# Fitting a helical minibinder to the loops of YitW

The target is YitW from Fructobacillus, annotated as an N-6 adenine-specific DNA methylase; the sequence here may be a single domain of it. Its site is made mostly of loops, with an acidic stretch beside exposed backbone, leucines and tryptophans.

Target sequence: MANQKEMQKKITTSLSRVIDPELKIDIVNLGLINQVTVQGNRAIVDLTLTTLGCPLTKILENDIRNQLLSLSEIQEVEVVLTWEPAWNRGRLSPYARIALGL

Starting binder, 78 residues: SRMAMIPLILKILYNRRLIKNHPELVSERDADDIFNGVEAEFDRIMAVADEKDPYGGMLYLQFLRLKMVYKRHKATFQ

In silico complex, binder last:
């Protein structure tokens, strides 16, 4: 089993490859991930709800699943959609703010 | 207020989907009118919004998504 710290780093790197198709910025820099829990070979990703309708959410869920399943240490991925904690603009990274012209 | 945020979020979702999926139905002037109208409503609502309101965060992000879709659509006429 990989070290918990090393596994969290691998997961964060993989999630940085998941791009919001409209903002063209990865979901880590957008602050869309509330937390990730790893239990053995299972990853549970807590994704913040940011819309009232879900075509974009479904796209991101599928991409999250595909990215994390590409890690040899991960065999199962569960994506949980939550309203809390609520997303706010303070969750944008400095990189995301610059990229969005904010 | 929340009463104004939800209708604007829905308006943004509708227009973003329209511009993205049916660009042939949205002239440059239509796109400008849509975006400028939404921006004006957004500015009014966010000027008095509680920063911690979860619908405020959702509205902010949806507005940014509409802005990016609008900019890309606008570029097709340049």
């Amino acid at each position: 089993m990989a070290n918990q710290k090393e596994m969290q780093k691998k997961i964060t790197t993989s999630l940085s490859r998941v791009i919001d198709p409209e903002l063209k910025i990865d979901i880590v820099n957008l602050g869309l991930i509330n937390q990730v829990t790893v239990q053995g070979n299972r990853a549970i990703v807590d994704l913040t709800l940011t819309t009232l309708g879900c075509p974009l959410t479904k796209i991101l869920e599928n991409d999250i699943r595909n990215q994390l399943l590409s890690l040899s240490e991960i065999q199962e991925v569960e994506v949980v959609l939550t309203w809390e904690p609520a997303w706010n603009r303070g969750r944008l990274s400095p990189y995301a703010r610059i990229a969005l012209g904010l | 207020s929340r009463m104004a945020m939800i209708p604007l979020i829905l308006k943004i979702l509708y227009n973003r989907r329209l511009i993205k999926n049916h660009p042939e139905l949205v002239s440059e002037r239509d796109a400008d009118d849509i975006f400028n109208g939404v921006e004006a409503e957004f500015d009014r609502i966010m000027a008095v919004a509680d920063e911690k309101d979860p619908y405020g965060g959702m509205l902010y992000l949806q507005f940014l998504r509409l802005k990016m879709v609008y900019k890309r659509h606008k570029a097709t006429f340049q």

The binder meets the site with helices 1 and 3. They face the target's acidic loop (Asp20 to Lys24), its threonine loop (Leu49 to Cys54), a tryptophan patch (Trp83 and Trp87, with Arg89 nearby) and its C-terminal Leu100 and Leu102. All structures and outcomes here are model predictions, untested by experiment. Each trial is made from, and compared with, the parent sequence, meaning the best design up to that point.

## The threonine loop and tryptophan patch

Trial 1 makes the binder mutations L13E and F42Y, and predicted affinity rises sharply. Leu13 only grazes the target's Thr51 and Gly53, whereas Glu13 settles against the loop and hydrogen-bonds to the backbone of Leu52, Gly53 and Cys54. A carboxylate suits exposed backbone amides, which a leucine side chain cannot satisfy. Tyr42 just brushes target Arg89, so Glu13 seems the likelier cause, though it is not isolated. Both mutations are carried forward.

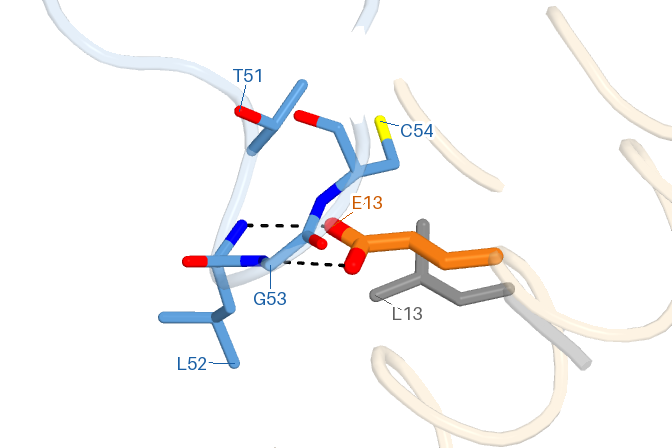
L13E beside target Thr51 to Cys54, with the old side chain gray, the new one orange and target residues blue. Only one of the repeated predictions is pictured each time, with dashes for its possible hydrogen bonds; the discussion ignores those that don't recur across predictions.

Trial 2 combines the reversion E13L with V69S and underperforms badly in silico. The backbone hydrogen bonds from position 13 disappear, and Ser69 lacks the valine's contact with target Glu22. Tyr42 is still present, which strengthens the case for Glu13, although the serine may share the blame.

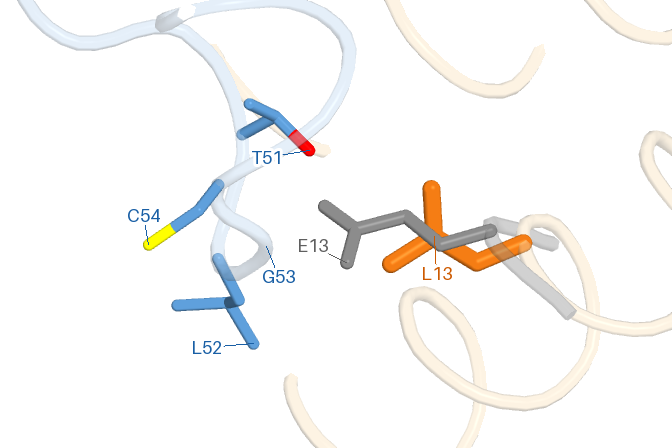
E13L with target Thr51, Leu52, Gly53 and Cys54.

With M58N and Y60D, trial 3 is much less likely to bind, by the model. Met58 lies across target Thr50, Thr51, Leu52 and Trp83; Asn58 hydrogen-bonds to the Thr50 backbone but lets go of Thr51 and Leu52. Asp60 stays against target Trp87 and Arg89 and adds a salt bridge to the latter. The new polar bonds apparently do not repay the loss of nonpolar surface.

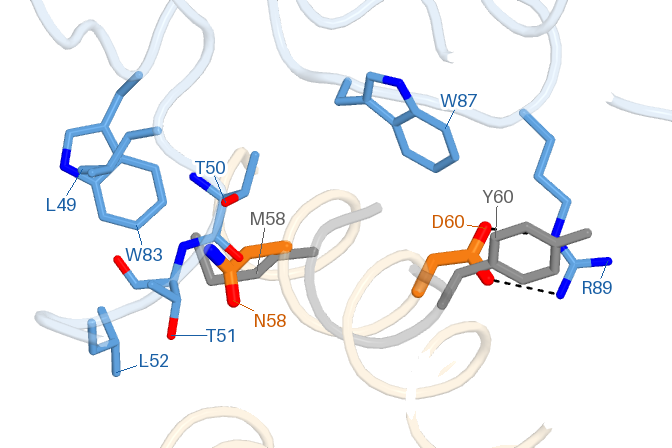
M58N and Y60D with target Leu49 to Leu52, Trp83, Trp87 and Arg89.

## The acidic loop and the surface around Leu23

Trial 4, R16L with L61K, is computed to be strongly unfavorable. In the parent sequence, Arg16 forms a salt bridge with target Glu22, and Leu61 sits among target Leu23, Thr50 and Trp87. The variant cannot be placed reliably, so its contacts are unknown. One plausible cost is burying a lysine charge in largely nonpolar surroundings.

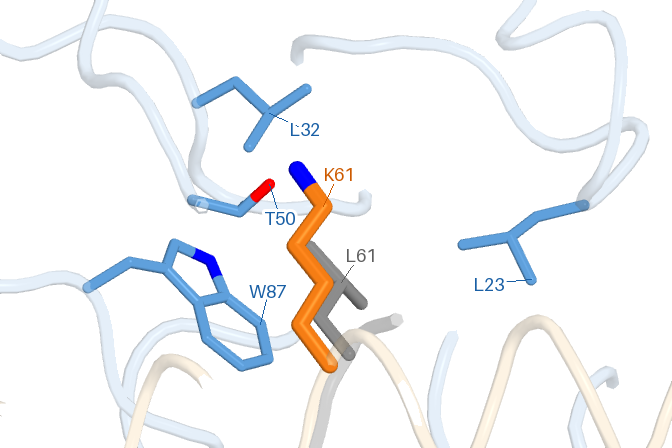
L61K among target Leu23, Leu32, Thr50 and Trp87.

In trial 5, I6V, L61K and R65K come together, and predicted affinity falls steeply. Again no trustworthy binding geometry emerges. The parent's Ile6 touches target Leu52, while Arg65 pairs with target Asp20 and hydrogen-bonds to Thr50. Lysine keeps the charge but lacks the broad guanidinium group that can span such partners. L61K, shared with the previous trial, is also suspect.

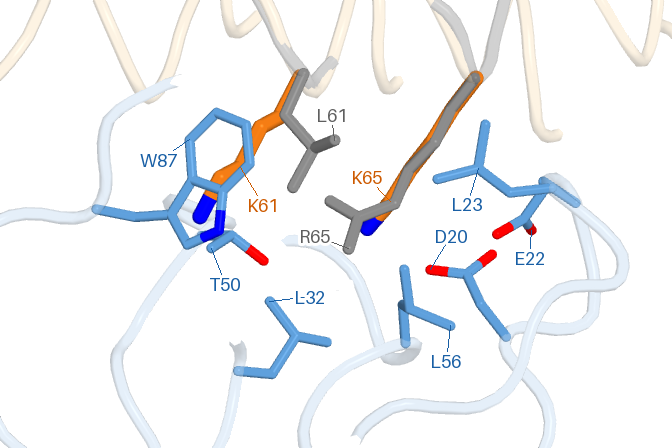
R65K and L61K, laid onto the earlier design's pose, near target Asp20, Leu23, Thr50 and Trp87.

Trial 6 introduces R16I, R17Q and G37D, and it outperforms the parent sequence in silico. Ile16 gives up the salt bridge but still rests against target Glu22, Gln17 keeps the contact with target Pro55, and Asp37 on helix 2 has no lasting target contact. Binder Glu13 trades its backbone bonds to Leu52 and Gly53 for a hydrogen bond to target Thr51, which binder Gln62 now also engages. These shifts do not clearly explain the gain. All three mutations join the parent sequence.

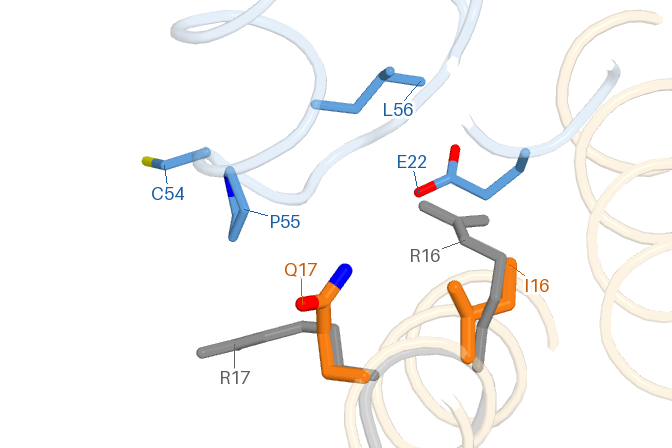
R16I and R17Q with target Glu22, Cys54, Pro55 and Leu56.

Predicted affinity falls in trial 7, which carries I6V, Y55Q and L64A. Val6 scarcely reaches target Leu52, Gln55 loses the tyrosine's contact with target Trp83, and Ala64 no longer meets target Leu102. Each mutation trims nonpolar surface, so the loss may be cumulative.

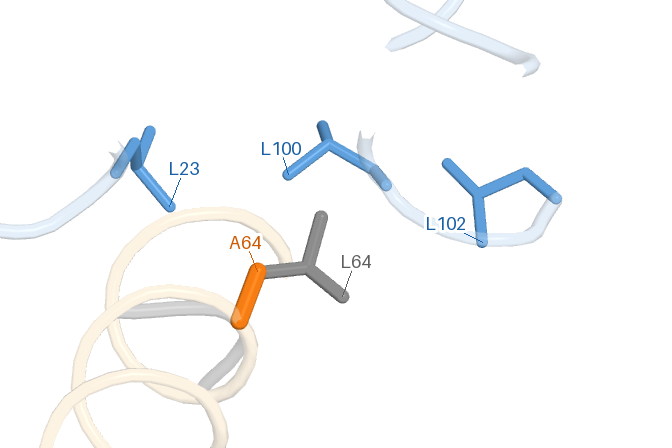
L64A near target Leu23, Leu100 and Leu102.

Trial 8 makes Y42D and L61M, leaving predicted affinity about level. Met61 lies against target Leu23, Thr50 and Trp87, as the leucine does, and Asp42 drops a marginal contact with target Arg89. Position 61 seems to accept another hydrophobic side chain of similar size, and Tyr42 looks dispensable. Neither mutation is kept.

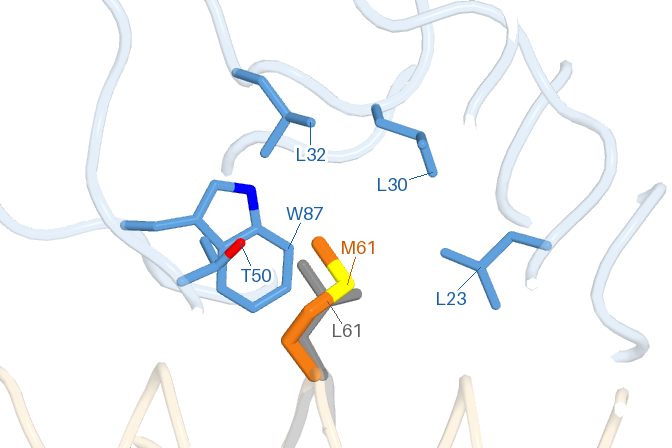
L61M among target Leu23, Leu30, Leu32, Thr50 and Trp87.

## Around Asp20 and Glu22

Trial 9, with P54I, R65Y and R72Y, underperforms by a wide margin in silico. Arg65 forms salt bridges with target Asp20 and Glu22 and hydrogen-bonds to Thr50; Tyr65 offers only a neutral hydrogen bond to Asp20 in their place. Tyr72 loses the arginine's bond to the Glu22 backbone. Ile54 adds contact with target Ala86, but the loss of charge facing the acidic loop probably outweighs that.

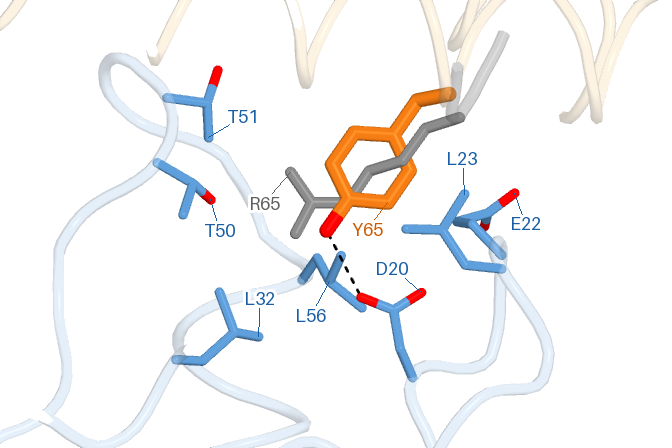
R65Y with target Asp20, Glu22, Leu23, Thr50 and Leu56.

L61R, R65Q and V69D make trial 10 far less likely to bind, by the model. No dependable complex is predicted, so we can reason only from the parent. The mutations would put a charge in Leu61's nonpolar seat, remove Arg65's salt bridges and set an acid beside target Glu22. Any of these could hurt.

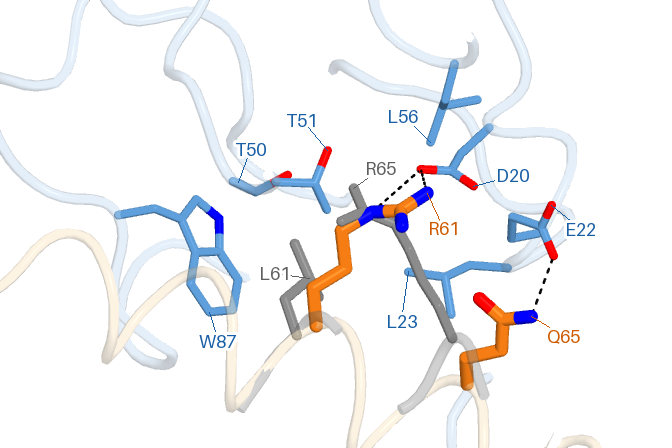
R65Q and L61R with target Asp20, Glu22, Leu23, Thr50 and Trp87.

Trial 11 brings L10F, R65Q and R72Q, and predicted affinity drops a long way. Phe10 preserves the contact with target Leu52. Gln65 hydrogen-bonds to target Asp20 but has neither the salt bridges nor the link to Thr50, and Gln72 loses the bond to the Glu22 backbone. As in trial 9, neutral side chains seem poor substitutes for this pair of arginines.

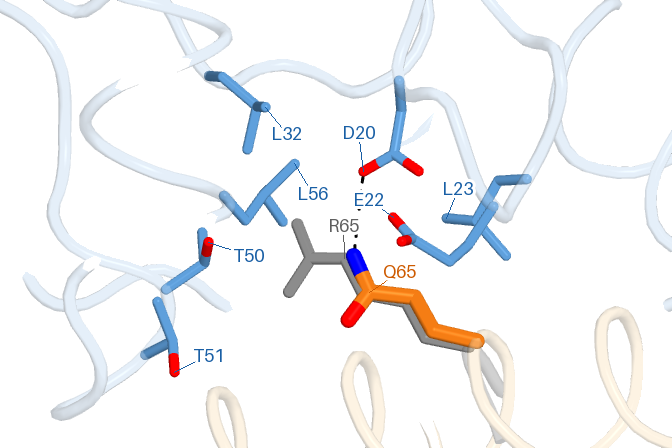
R65Q near target Asp20, Glu22, Leu23 and Thr50.

The set I16R, P54A and G57I in trial 12 is computed to be highly unfavorable. Arg16 regains its salt bridge with target Glu22, Ala54 loses target Trp83, and Ile57 presses against target Trp87. Binder Ile9 and Leu10 also come away from target Leu52. Added bulk at the former glycine may shift how the binder sits, though the effects cannot be separated.

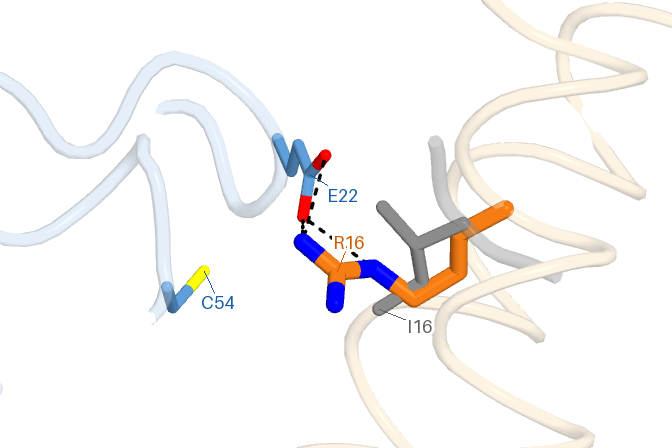
I16R with target Glu22 and Cys54.

## Helix 3 across Thr50 and Thr51

Trial 13 makes M58D, L64Y and M68W and strongly underperforms in silico. The new aromatic rings maintain contact with the target's C-terminal leucines. Asp58 hydrogen-bonds to target Thr51 but gives up Leu52 and Trp83, while binder Glu13 loses its own bond to Thr51. Stripping water from a carboxylate at position 58 may cost more than the new bonding returns.

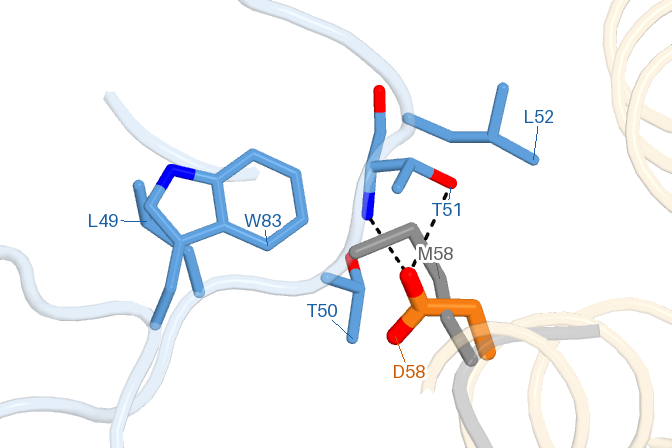
M58D with target Leu49 to Leu52 and Trp83.

With L10V, M58S and Q62F in trial 14, predicted affinity falls heavily. Val10 no longer reaches target Leu52, and of the methionine's partners Ser58 retains only Thr50. Phe62 lies along the threonine loop but cannot replace the glutamine's hydrogen bond to target Thr51. Its ring apparently fails to make up for the packing lost nearby.

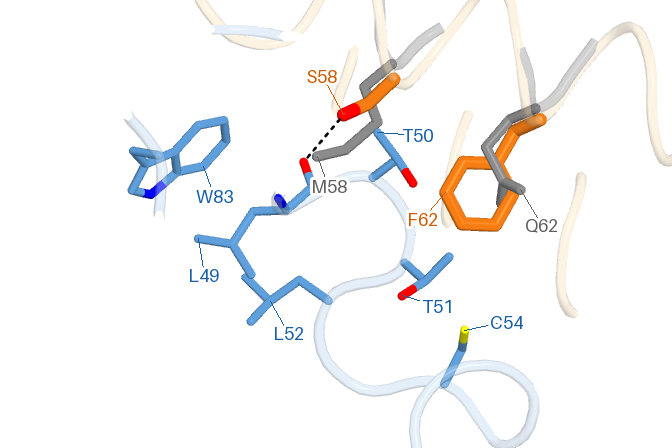
M58S and Q62F with target Leu49 to Leu52, Cys54 and Trp83.

Trial 15, carrying Y60E, L61E and Q62N, is much less likely to bind, by the model. Its position on the target is too uncertain to read contacts from. In the parent, Tyr60 and Leu61 both touch target Trp87, and Gln62 bonds to target Thr51. Both signs of charge at position 61 now coincide with an unresolved complex, suggesting that the spot needs a hydrophobic residue.

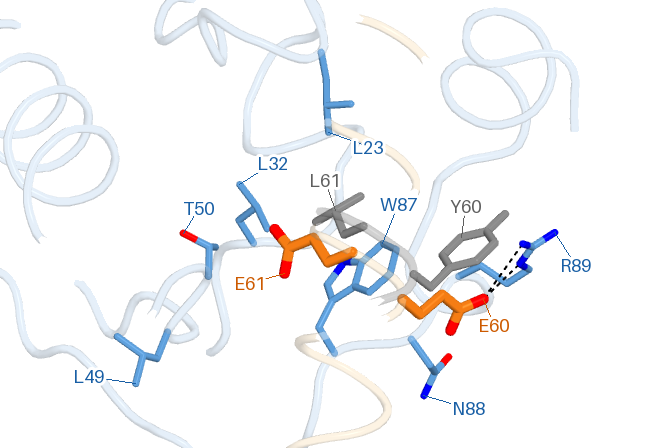
L61E and Y60E near target Leu23, Thr50, Trp87 and Arg89.

Trial 16 shortens two side chains, Y55A and R65A, and is computed to be very unfavorable. Ala55 loses target Trp83. Ala65 still touches target Glu22 and Leu23 but has no way to make the arginine's salt bridges or hydrogen bonds. Mere contact with the acidic loop appears insufficient.

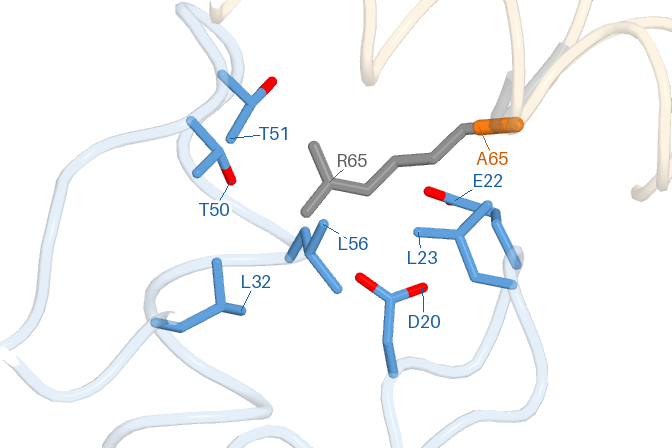
R65A with target Asp20, Glu22, Leu23 and Thr50.

In trial 17, Y60Q with Q62M underperforms in silico. Gln60 keeps target Arg89 but loses Trp87, and Met62 touches target Thr51 without hydrogen-bonding to it. The missing ring, the missing amide or both could account for the decline.

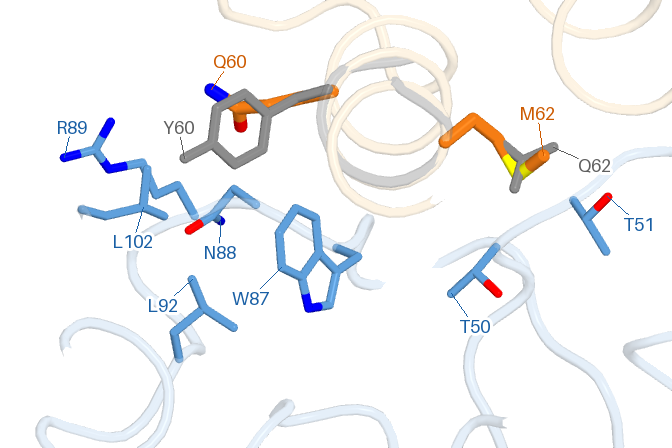
Y60Q and Q62M with target Thr50, Thr51, Trp87 and Arg89.

## The Lys24 edge and the threonine loop

Trial 18 combines E13I, M68R and R72K, and predicted affinity falls sharply. Ile13 touches target Leu52 but cannot hydrogen-bond to Thr51. Arg68 exchanges contact with target Leu100 for backbone bonds to Leu23 and Ala99. Lys72 loses the bond to the Glu22 backbone while staying near the like charge of target Lys24. The result echoes trial 2, where position 13 is also nonpolar.

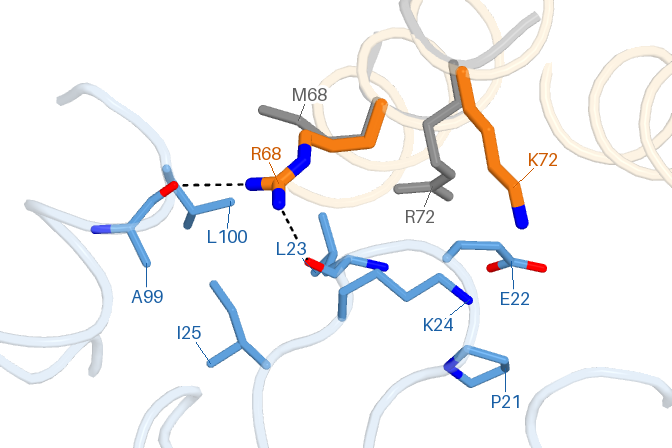
M68R and R72K with target Pro21 to Ile25, Ala99 and Leu100.

Trial 19 pairs K20R with M58E and is far less likely to bind, by the model. Binder Arg20 preserves the salt bridge to target Glu22. Glu58 hydrogen-bonds to target Thr51 but loses Leu52 and Trp83, and binder Ile9 and Leu10 also leave Leu52. Since K20R is conservative, the acid at position 58 is the more probable cause.

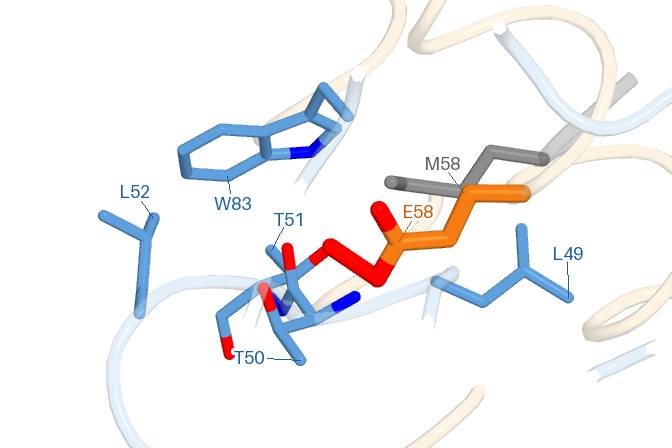
M58E beside target Leu49 to Leu52 and Trp83.

## The whole interface

The best design overall comes from trial 6 and carries L13E, R16I, R17Q, G37D and F42Y. It far outperforms the starting binder in silico, and its interface is predicted with confidence.

Final sequence: SRMAMIPLILKIEYNIQLIKNHPELVSERDADDIFNDVEAEYDRIMAVADEKDPYGGMLYLQFLRLKMVYKRHKATFQ

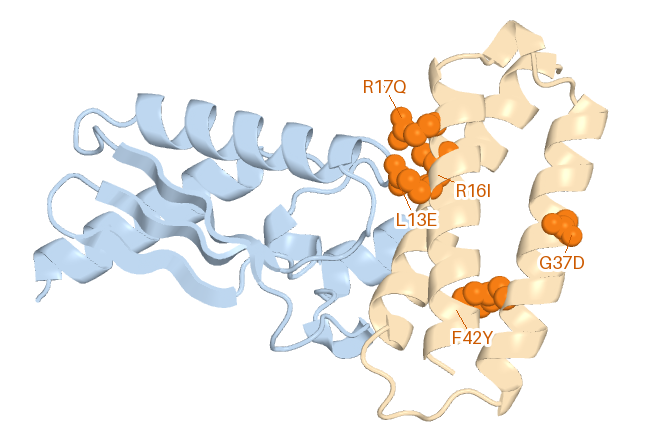
The final complex, with the target pale blue, the binder pale orange and side chains that differ from the start as orange spheres.

Every trial changes several residues, so the preferences at single positions are inferences. The predictions favor a hydrophobic center on helix 3: methionine at 58, reaching from the target's threonine loop to Trp83, and leucine or methionine at 61, between target Leu23 and Trp87. Beside it they favor specific polar partners, with Glu13 and Gln62 hydrogen-bonding to the threonine loop, Arg65 linking target Asp20 and Glu22 to Thr50, and Arg72 reaching the Glu22 backbone.

Around this center, the favored designs keep Ile6, Ile9 and Leu10 against target Leu52, Pro54, Tyr55 and Tyr60 on the tryptophans, and Leu64 and Met68 on the C-terminal leucines. A salt bridge from position 16 appears optional. The predictions argue against a charge at 61, a small or polar residue at 58, a nonpolar one at 13, and replacing Arg65. In these models, a new hydrogen bond or salt bridge is a poor trade for established hydrophobic packing.